User: The target is a helix-turn-helix type 11 domain-containing protein from Halobacteria.

Target sequence: MSDGPGRKPTVTDDDILDIFRSSSDPVLTTSEVASHFDITHRGVRDRLEKLEQEGILECKKVGARGMVWWYPGNTSTR

Starting nanobody, numbered sequentially along the chain: DVQLVESGGGLVQAGGSLRLSCAASGFTIRNAWMYWGRQAPGKGREWVSGILDGDGTLAYASSVKGRFTISRDNAKNTLYLQMNNLKPEDTALYYCARVEYDEEEGYLERYWGQGTQVTVSS

Predicted complex (target, then binder):
């Protein structure tokens, strides 16, 4: 509820993308991404949608209410 | 018994082609959500291509788009990855995976094959 004293990390676009870079599974649900952050599920979804609108992530609806995401540009430099 | 068995790997010159197969048993691949991944030595796992559940949407990693093609043969219960214009950086252990969405938990359940090695020489 409140932002009391202590740590409140700002979740950046790179923080989101790092989940995909470090994950053993490159296709993740909104809930799976959200499990890594101290922000709301809606907050994570909004960030993922922004990245999708920018062409960085792709997504697809799954099940009744789910969404999955993947990062097509997630390749290491060679 | 659910099993995924990859085959078709090997040693190939740069610019060459290979076709990988993933024979599935214990389930029907017709509407299953499946993908190919790969892992190069000293690297993390990389998603390569998938057939996504529902409408059979095809998706590709940017590094392979235009060179690799995923397909499936429902009669043979087999998933394929056609790899063209291979490059040394494509060298990796390639594996297929079956994925299921758990609506209650909002998470994916994932099942893996053992993999088949692809080595691309310069």
């Amino acid at each position: 509820m409140s932002d009391g004293p202590g740590r409140k990390p700002t979740v950046t676009d790179d923080d989101i993308l790092d989940i995909f870079r470090s994950s053993s599974d490159p296709v993740l649900t909104t809930s799976e991404v959200a499990s890594h952050f101290d922000i709301t599920h809606r907050g994570v979804r909004d960030r993922l949608e922004k990245l999708e609108q920018e062409g960085i992530l792709e997504c697809k609806k799954v099940g009744a209410r789910g969404m999955v995401w993947w990062y097509p540009g997630n390749t290491s430099t060679r | 018994d659910v099993q995924l068995v990859e085959s078709g790997g090997g040693l190939v010159q740069a610019g060459g082609s290979l076709r990988l197969s993933c024979a599935a048993s214990g389930f029907t691949i017709r509407n299953a959500w499946m993908y190919w991944g790969r892992q190069a030595p000293g690297k993390g796992r990389e998603w390569v291509s998938g057939i996504l559940d529902g409408d059979g949407t095809l998706a590709y990693a940017s590094s392979v788009k235009g060179r690799f093609t995923i397909s499936r043969d429902n009669a043979k219960n087999t998933l394929y990855l056609q790899m063209n214009n291979l490059k040394p950086e494509d060298t990796a252990l390639y594996y297929c995976a079956r994925v299921e969405y758990d609506e209650e938990e909002g998470y994916l359940e994932r099942y893996w094959g053992q993999g088949t090695q692809v080595t691309v020489s310069s």

Reply: Nothing here is measured; all structures and effects on binding are a model's predictions.

User: The binder's E105, in CDR3, has no lasting contact with the target. Is the E105S variant going to bind worse?

Reply: No, it is predicted to bind better, and it becomes the baseline. Serine only grazes target S31, so contacts explain little. Removing a negative charge near the target's acidic E32 may help.

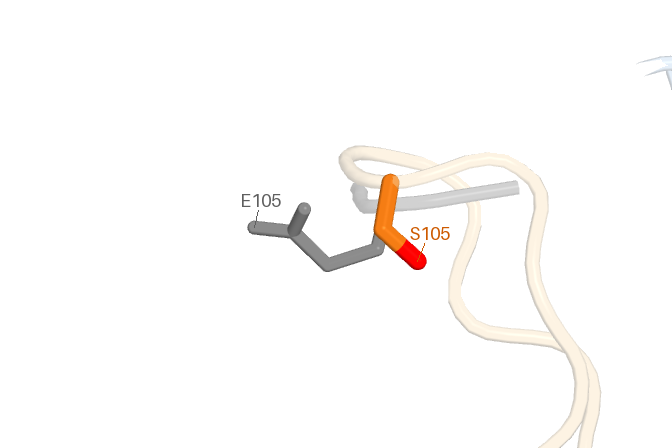
E105S, with the old side chain gray and the new one orange; target residues, blue in close-ups, are too distant to appear here. Here and below, any dashes link polar atoms that lie close in one sampled model; the text follows the consensus of the predictions, so the two can differ.

User: The binder's Y101, in CDR3, rests against target T29, V62, G63 and G66. What consequence does Y101L have for binding?

Reply: Predicted binding becomes weaker. Leucine reaches only target V62, and binder E103 loses its hydrogen bond to the backbone of target R65. The broad ring probably spans a patch that leucine cannot cover.

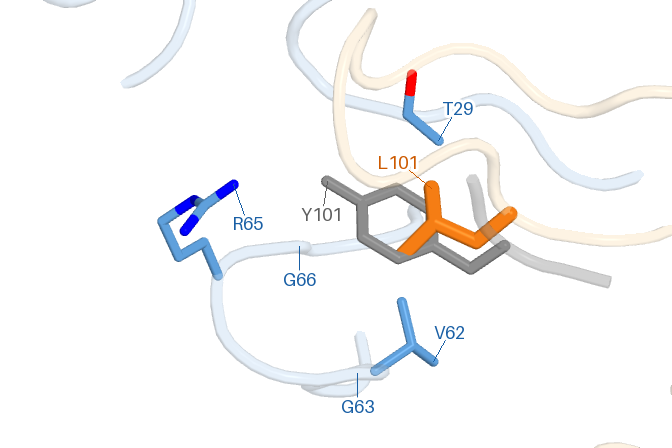
Y101L beside target T29, V62, G63, R65 and G66.

User: The binder's A59, in CDR2, lies against target W70. Claim: the A59G variant binds better than the baseline. Agree or disagree?

Reply: Disagree; it is predicted to be about equal, so the baseline stays. Glycine just brushes target T75, and binder T57 no longer leans on target K60. The lost packing apparently matters little.

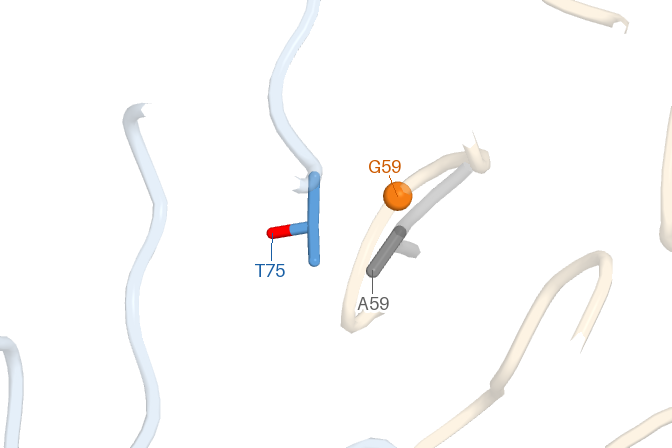
A59G near target T75, with the old binder overlaid on the new pose.

User: The binder's Y107, in CDR3, sits on a target helix at S31 and E32. Is binding diminished in the Y107D variant?

Reply: Yes, greatly diminished in the prediction. Aspartate holds no contact, binder G106 and E103 lose hydrogen bonds to target T29 and R65 respectively, and binder T57 stops packing against target K60. Losing the ring while placing an acid near target E32 probably unsettles the loop.

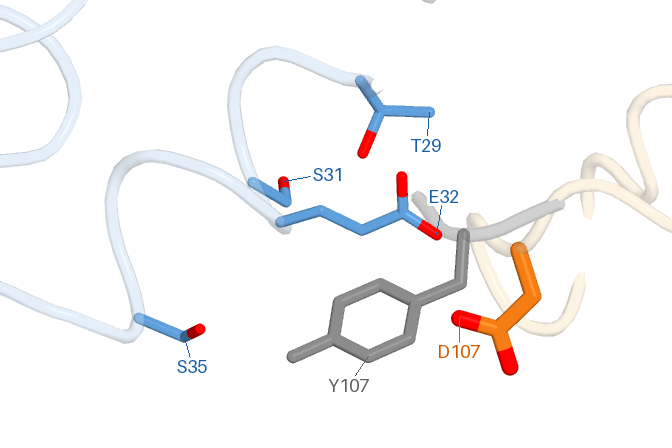
Y107D with target T29, S31, E32 and S35.

User: The binder's E103, in CDR3, touches target A64 and hydrogen-bonds to the backbone of A64 and R65. Is the E103V variant going to bind worse?

Reply: Yes, the model predicts worse binding. Valine finds no stable partner, and binder Y101 loses touch with target G63. The likely reason is that a nonpolar side chain cannot accept hydrogen bonds from this target loop.

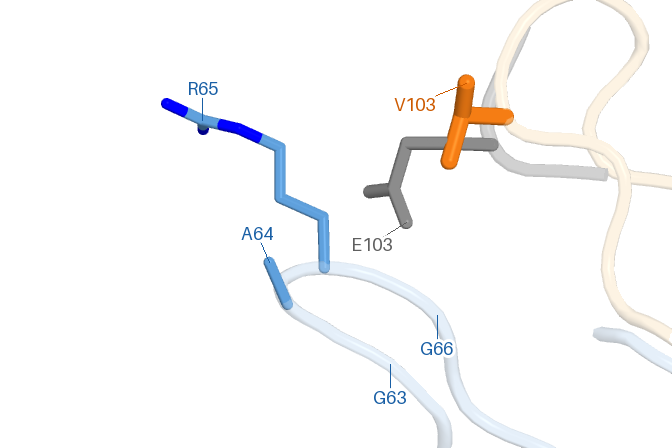
E103V beside target G63, A64, R65 and G66.

User: The binder's R110, in CDR3, lies against target D25, forms salt bridges with D25 and E32, and hydrogen-bonds to the backbone of target V27. What does R110K do to binding?

Reply: Predicted binding becomes stronger, making E105S/R110K the baseline. Lysine keeps only the bridge to target D25, and the binder repositions. Its framework W47 gains a backbone hydrogen bond with target S24 and contact with T75, while binder T57 moves from target K60 to T77. Binder W47 and L52 both leave target W70. The new seating may outweigh the lost contacts.

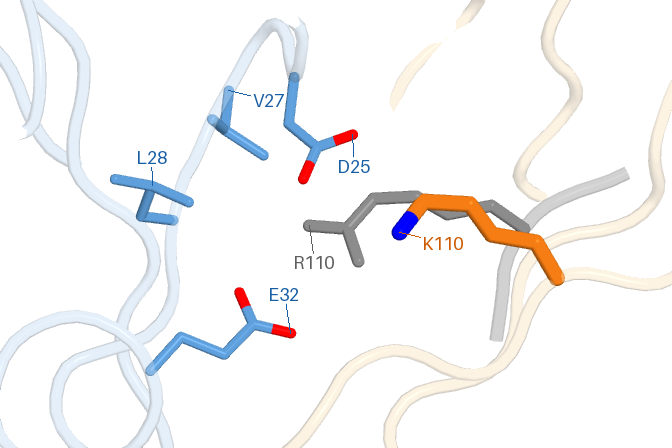
R110K with target D25, V27, L28 and E32.

User: The binder's D53, in CDR2, makes a backbone hydrogen bond to target K60. Claim: the D53G variant is a better binder than the baseline. Agree or disagree?

Reply: Agree, it is predicted to bind better, and the baseline becomes D53G/E105S/R110K. Glycine has no lasting contact itself. Binder L52 trades its packing against target K60 for a backbone hydrogen bond, binder W33 meets that lysine, and binder E103 gains a bond to the backbone of target R65. Binder S62 loses a backbone bond with target N74. Glycine's flexibility may let its neighbours settle better.

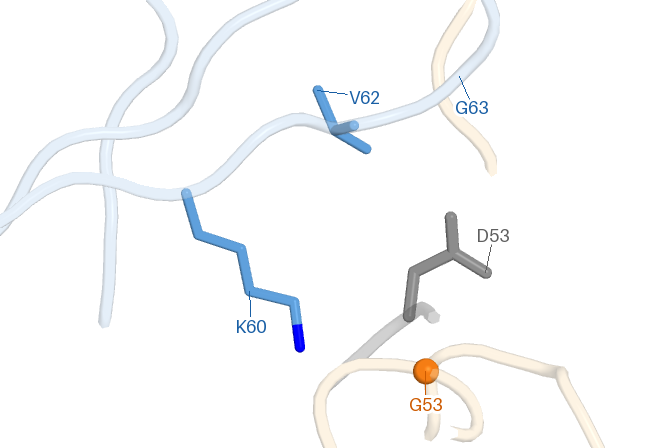
D53G near target K60, V62 and G63.

User: The binder's Y35, in CDR1, rests on target P26. Is binding diminished in the Y35H variant?

Reply: Yes, computed binding is diminished. Histidine only skims target D25 and V27. Among other rearrangements, binder W33 moves from target K60 to V27, and binder E103 loses its bond to target R65. The smaller, more polar ring is probably a poorer partner for proline.

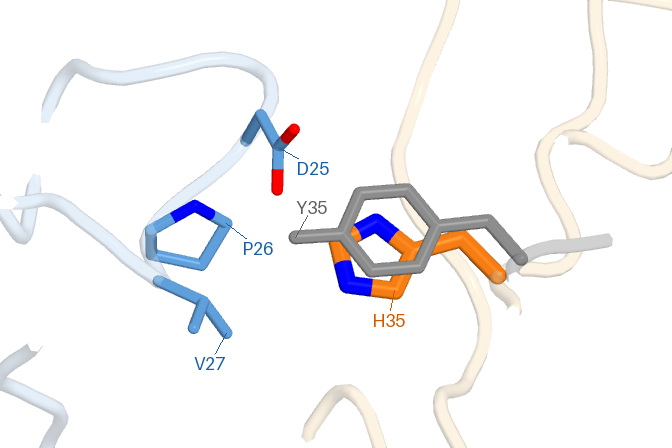
Y35H beside target D25, P26 and V27.

User: The binder's K110 forms a salt bridge with target D25. Is the K110R variant going to bind worse?

Reply: Yes, worse in the prediction. Arginine recovers its bonds to target E32 and V27, but the binder shifts and its W47 stops packing against target S24 and D25. This matches the earlier comparison: richer contacts at one position seem to come at the expense of the overall fit.

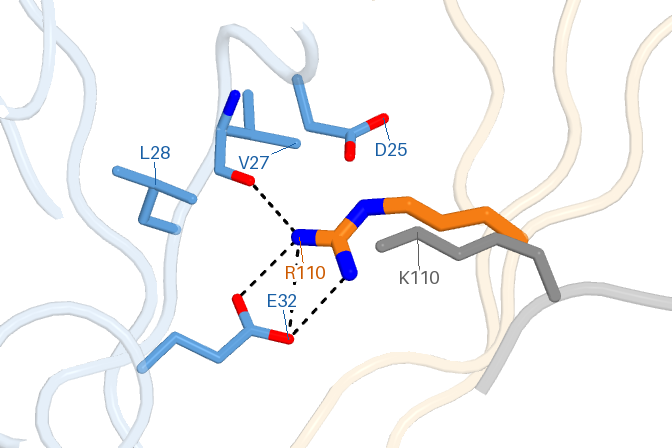
K110R with target D25, V27, L28 and E32.

User: The binder's E103 still bonds to the backbone of target A64 and R65. What consequence does E103L have?

Reply: Predicted binding becomes much weaker. Leucine makes no sustained contact, although binder T57 now leans on target K60. As with valine, the likely cost is the loss of the carboxylate's hydrogen bonds.

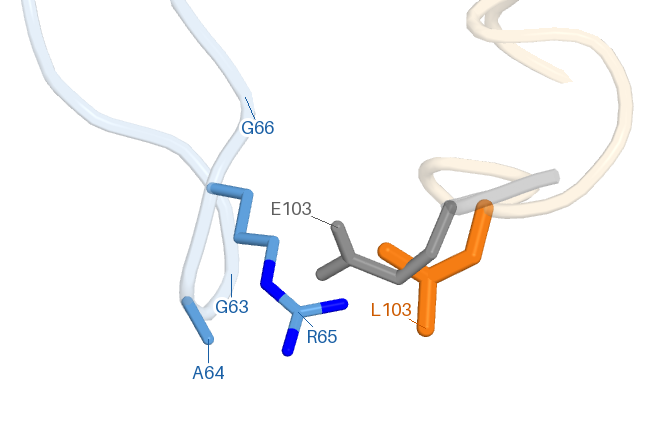
E103L beside target G63, A64, R65 and G66.

User: The binder's L108, in CDR3, touches target T29 and makes a backbone hydrogen bond to target E32. Claim: the L108H variant binds better than the baseline. Agree or disagree?

Reply: Disagree; it is predicted to bind far worse. Histidine keeps both contacts, so they do not explain the drop. The binder does move, perhaps because a flat, polar ring fits badly where leucine sits.

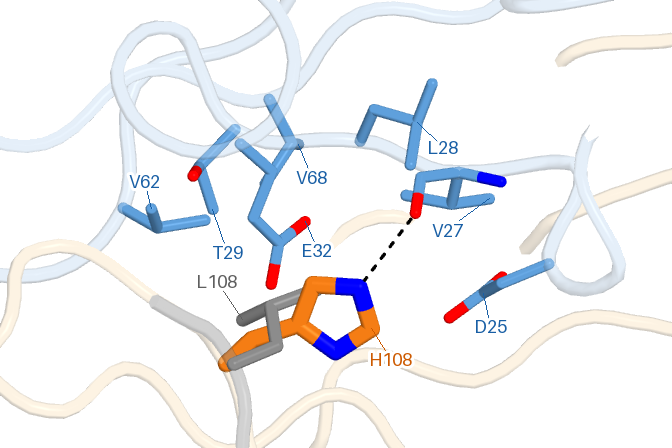
L108H among target D25, V27, L28, T29, E32, V62 and V68.

User: Take the binder's K110 again, paired with target D25. Is binding diminished in the K110P variant?

Reply: Yes, modelled binding is diminished. Proline does not engage the target, and binder Y35 and W47 lose their packing against target P26 and S24 respectively. The missing salt bridge is a likely cause, possibly along with a stiffer backbone.

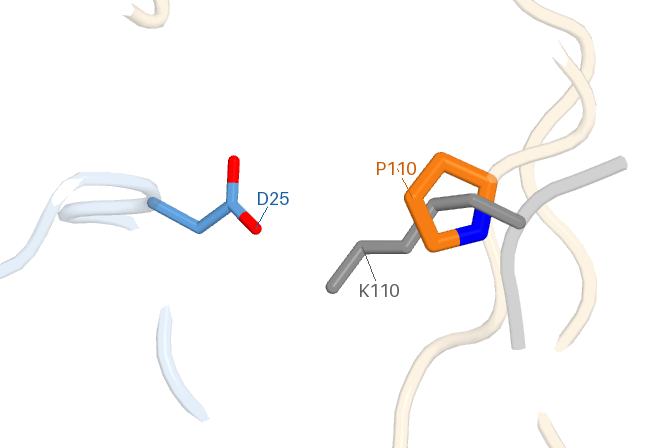
K110P with target D25.

User: The binder's L58, in CDR2, only brushes target S76, T77 and R78. Is the L58S variant going to bind worse?

Reply: Yes, it is expected to bind worse. Serine loses even that light touch. Such faint contacts hardly explain the result; leucine may also support the binder's local structure.

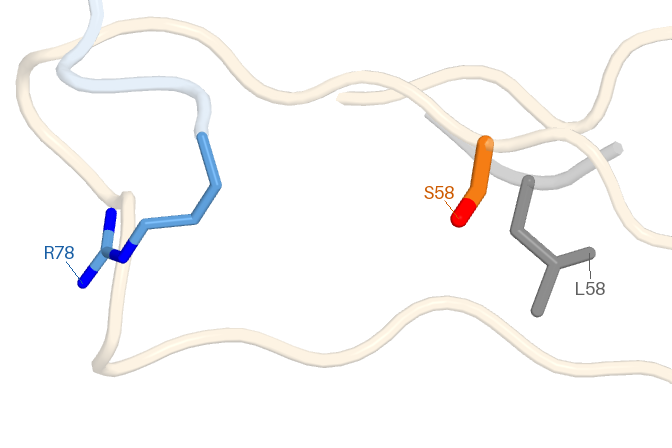
L58S near target R78.

User: The binder's L52, in CDR2, has a backbone hydrogen bond to target K60. How does L52R affect binding?

Reply: Predicted binding becomes much weaker. Arginine lies against target W70 instead. Despite some new contacts with target D25 and V27, binder D55 loses its salt bridge to target K60, and binder W33 leaves target V62. A long, positive side chain probably disrupts the arrangement around that lysine.

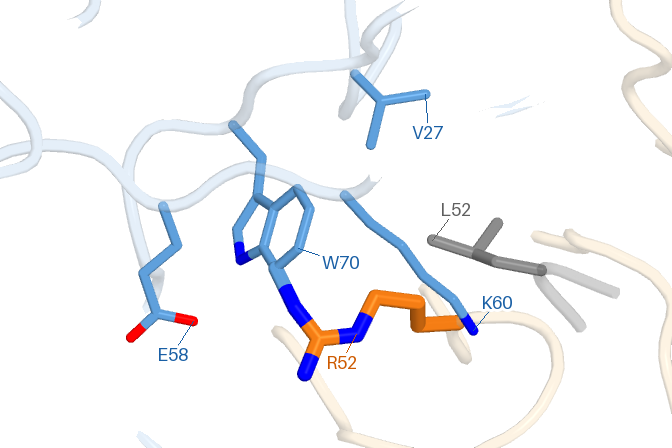
L52R with target V27, E58, K60 and W70.

User: The binder's S105 just grazes target S31. Claim: the S105K variant is a better binder than the baseline. Agree or disagree?

Reply: Disagree; it is predicted to bind worse. Lysine grazes the same residue, while binder Y35 and W47 lose packing against target P26 and S24. Local contacts give no clear cause. Since serine is favored over both glutamate and lysine, a small, neutral residue may suit this spot.

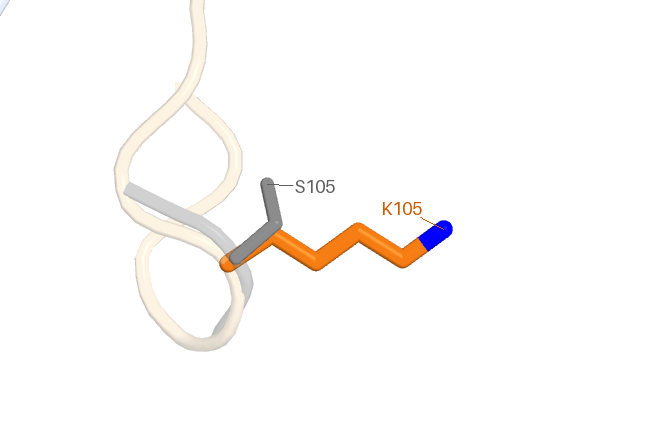
S105K, with no target residue near enough to be shown.

User: The binder's Y101 now covers target T29, V62 and G66. Is binding diminished in the Y101W variant?

Reply: Yes, sharply diminished in the model. Tryptophan touches the same residues, but the binder reseats, its L52 meeting target V27 and W70 and its W47 losing packing against target S24. Taken with leucine, this suggests a site suited to tyrosine's size and shape.

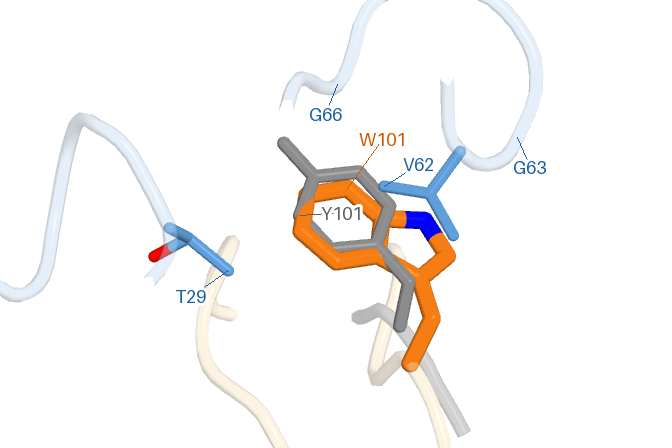
Y101W beside target T29, V62, G63 and G66.

User: The binder's Y35 still rests on target P26. Is the Y35W variant going to bind worse?

Reply: Yes, the prediction is worse. Tryptophan lies against target D25 and V27 instead, and added contacts elsewhere with target W70 and G63 do not compensate. Both histidine and tryptophan give up target P26, which suggests that this contact matters.

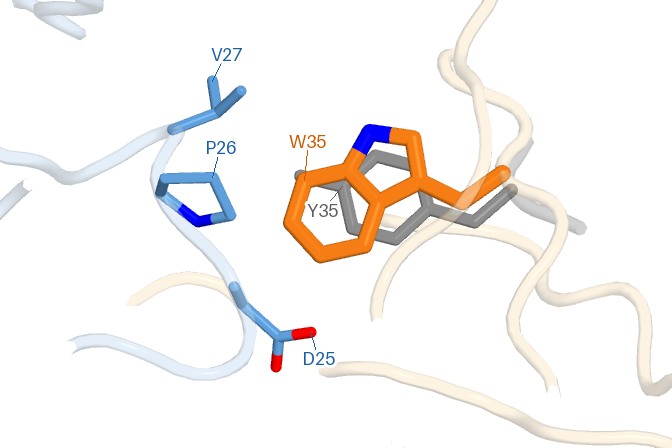
Y35W with target D25, P26 and V27.

User: The binder's Y107 lies against target S31 and E32. What consequence does Y107P have for binding?

Reply: Computed binding becomes far weaker. Proline touches target D25 and E32 in an altered pose, where binder W33 leaves target K60 and binder W47 trades packing against target S24 and D25 for W70. Beyond removing the aromatic ring, proline probably distorts CDR3.

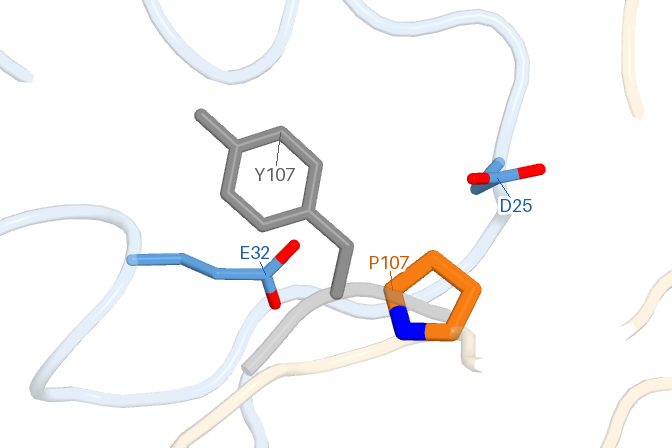
Y107P near target D25 and E32, with the old binder overlaid on the new pose.

User: Consider Y107A, at that same contact with target S31 and E32. Claim: this variant binds better than the baseline. Agree or disagree?

Reply: Disagree; it is predicted to bind worse. Alanine keeps target E32 but loses S31, and binder Y35 comes off target P26. The penalty is milder than with aspartate or proline, plausibly because alanine removes the ring without adding charge or backbone strain.

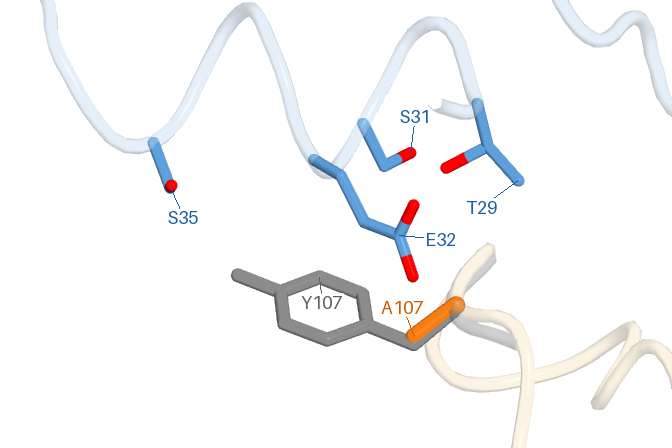
Y107A with target T29, S31, E32 and S35.

User: Which design is best overall?

Reply: D53G/E105S/R110K, which is predicted to bind far better than the start and has a confidently modelled interface.

Its sequence: DVQLVESGGGLVQAGGSLRLSCAASGFTIRNAWMYWGRQAPGKGREWVSGILGGDGTLAYASSVKGRFTISRDNAKNTLYLQMNNLKPEDTALYYCARVEYDEESGYLEKYWGQGTQVTVSS

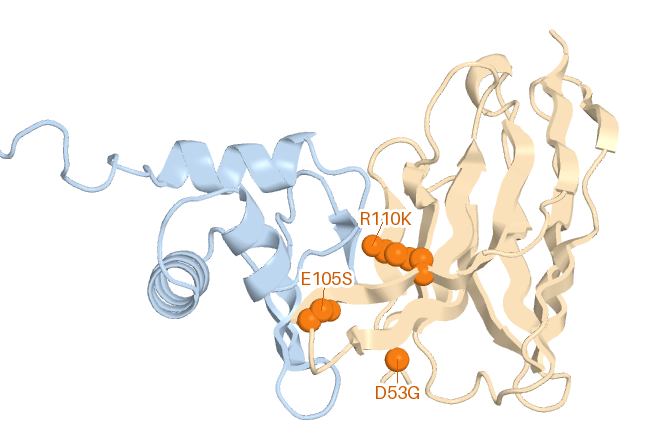
The whole final complex, with the target pale blue, the binder pale orange and the D53G/E105S/R110K side chains as orange spheres.

User: What does this target want from a binder?

Reply: In CDR3, the predictions favor tyrosine at 101 over target T29, V62 and G66, glutamate at 103 for the backbone of target A64 and R65, and tyrosine at 107 on the target's S31 and E32. Leucine suits 108, against target T29, and the backbones of binder G106 and L108 add hydrogen bonds. Lysine is preferred at 110, facing target D25, and small, neutral serine at 105.

Elsewhere, they favor binder Y35 on target P26, flexible glycine at 53, and leucines at 52 and 58. Target K60 is held by binder W33, L52, D55 and T57. The binder's framework also contributes, with W47 on target S24 to P26, and binder Y60 and K65 on target S76, though no swap tests these.

The predictions disfavor resizing the rings at binder positions 35 and 101, nonpolar replacements at 103, an acid or a small side chain at 107, histidine at 108, positive charge at 52 or 105, and proline at 107 or 110. They also disfavor arginine at 110, despite its extra contacts.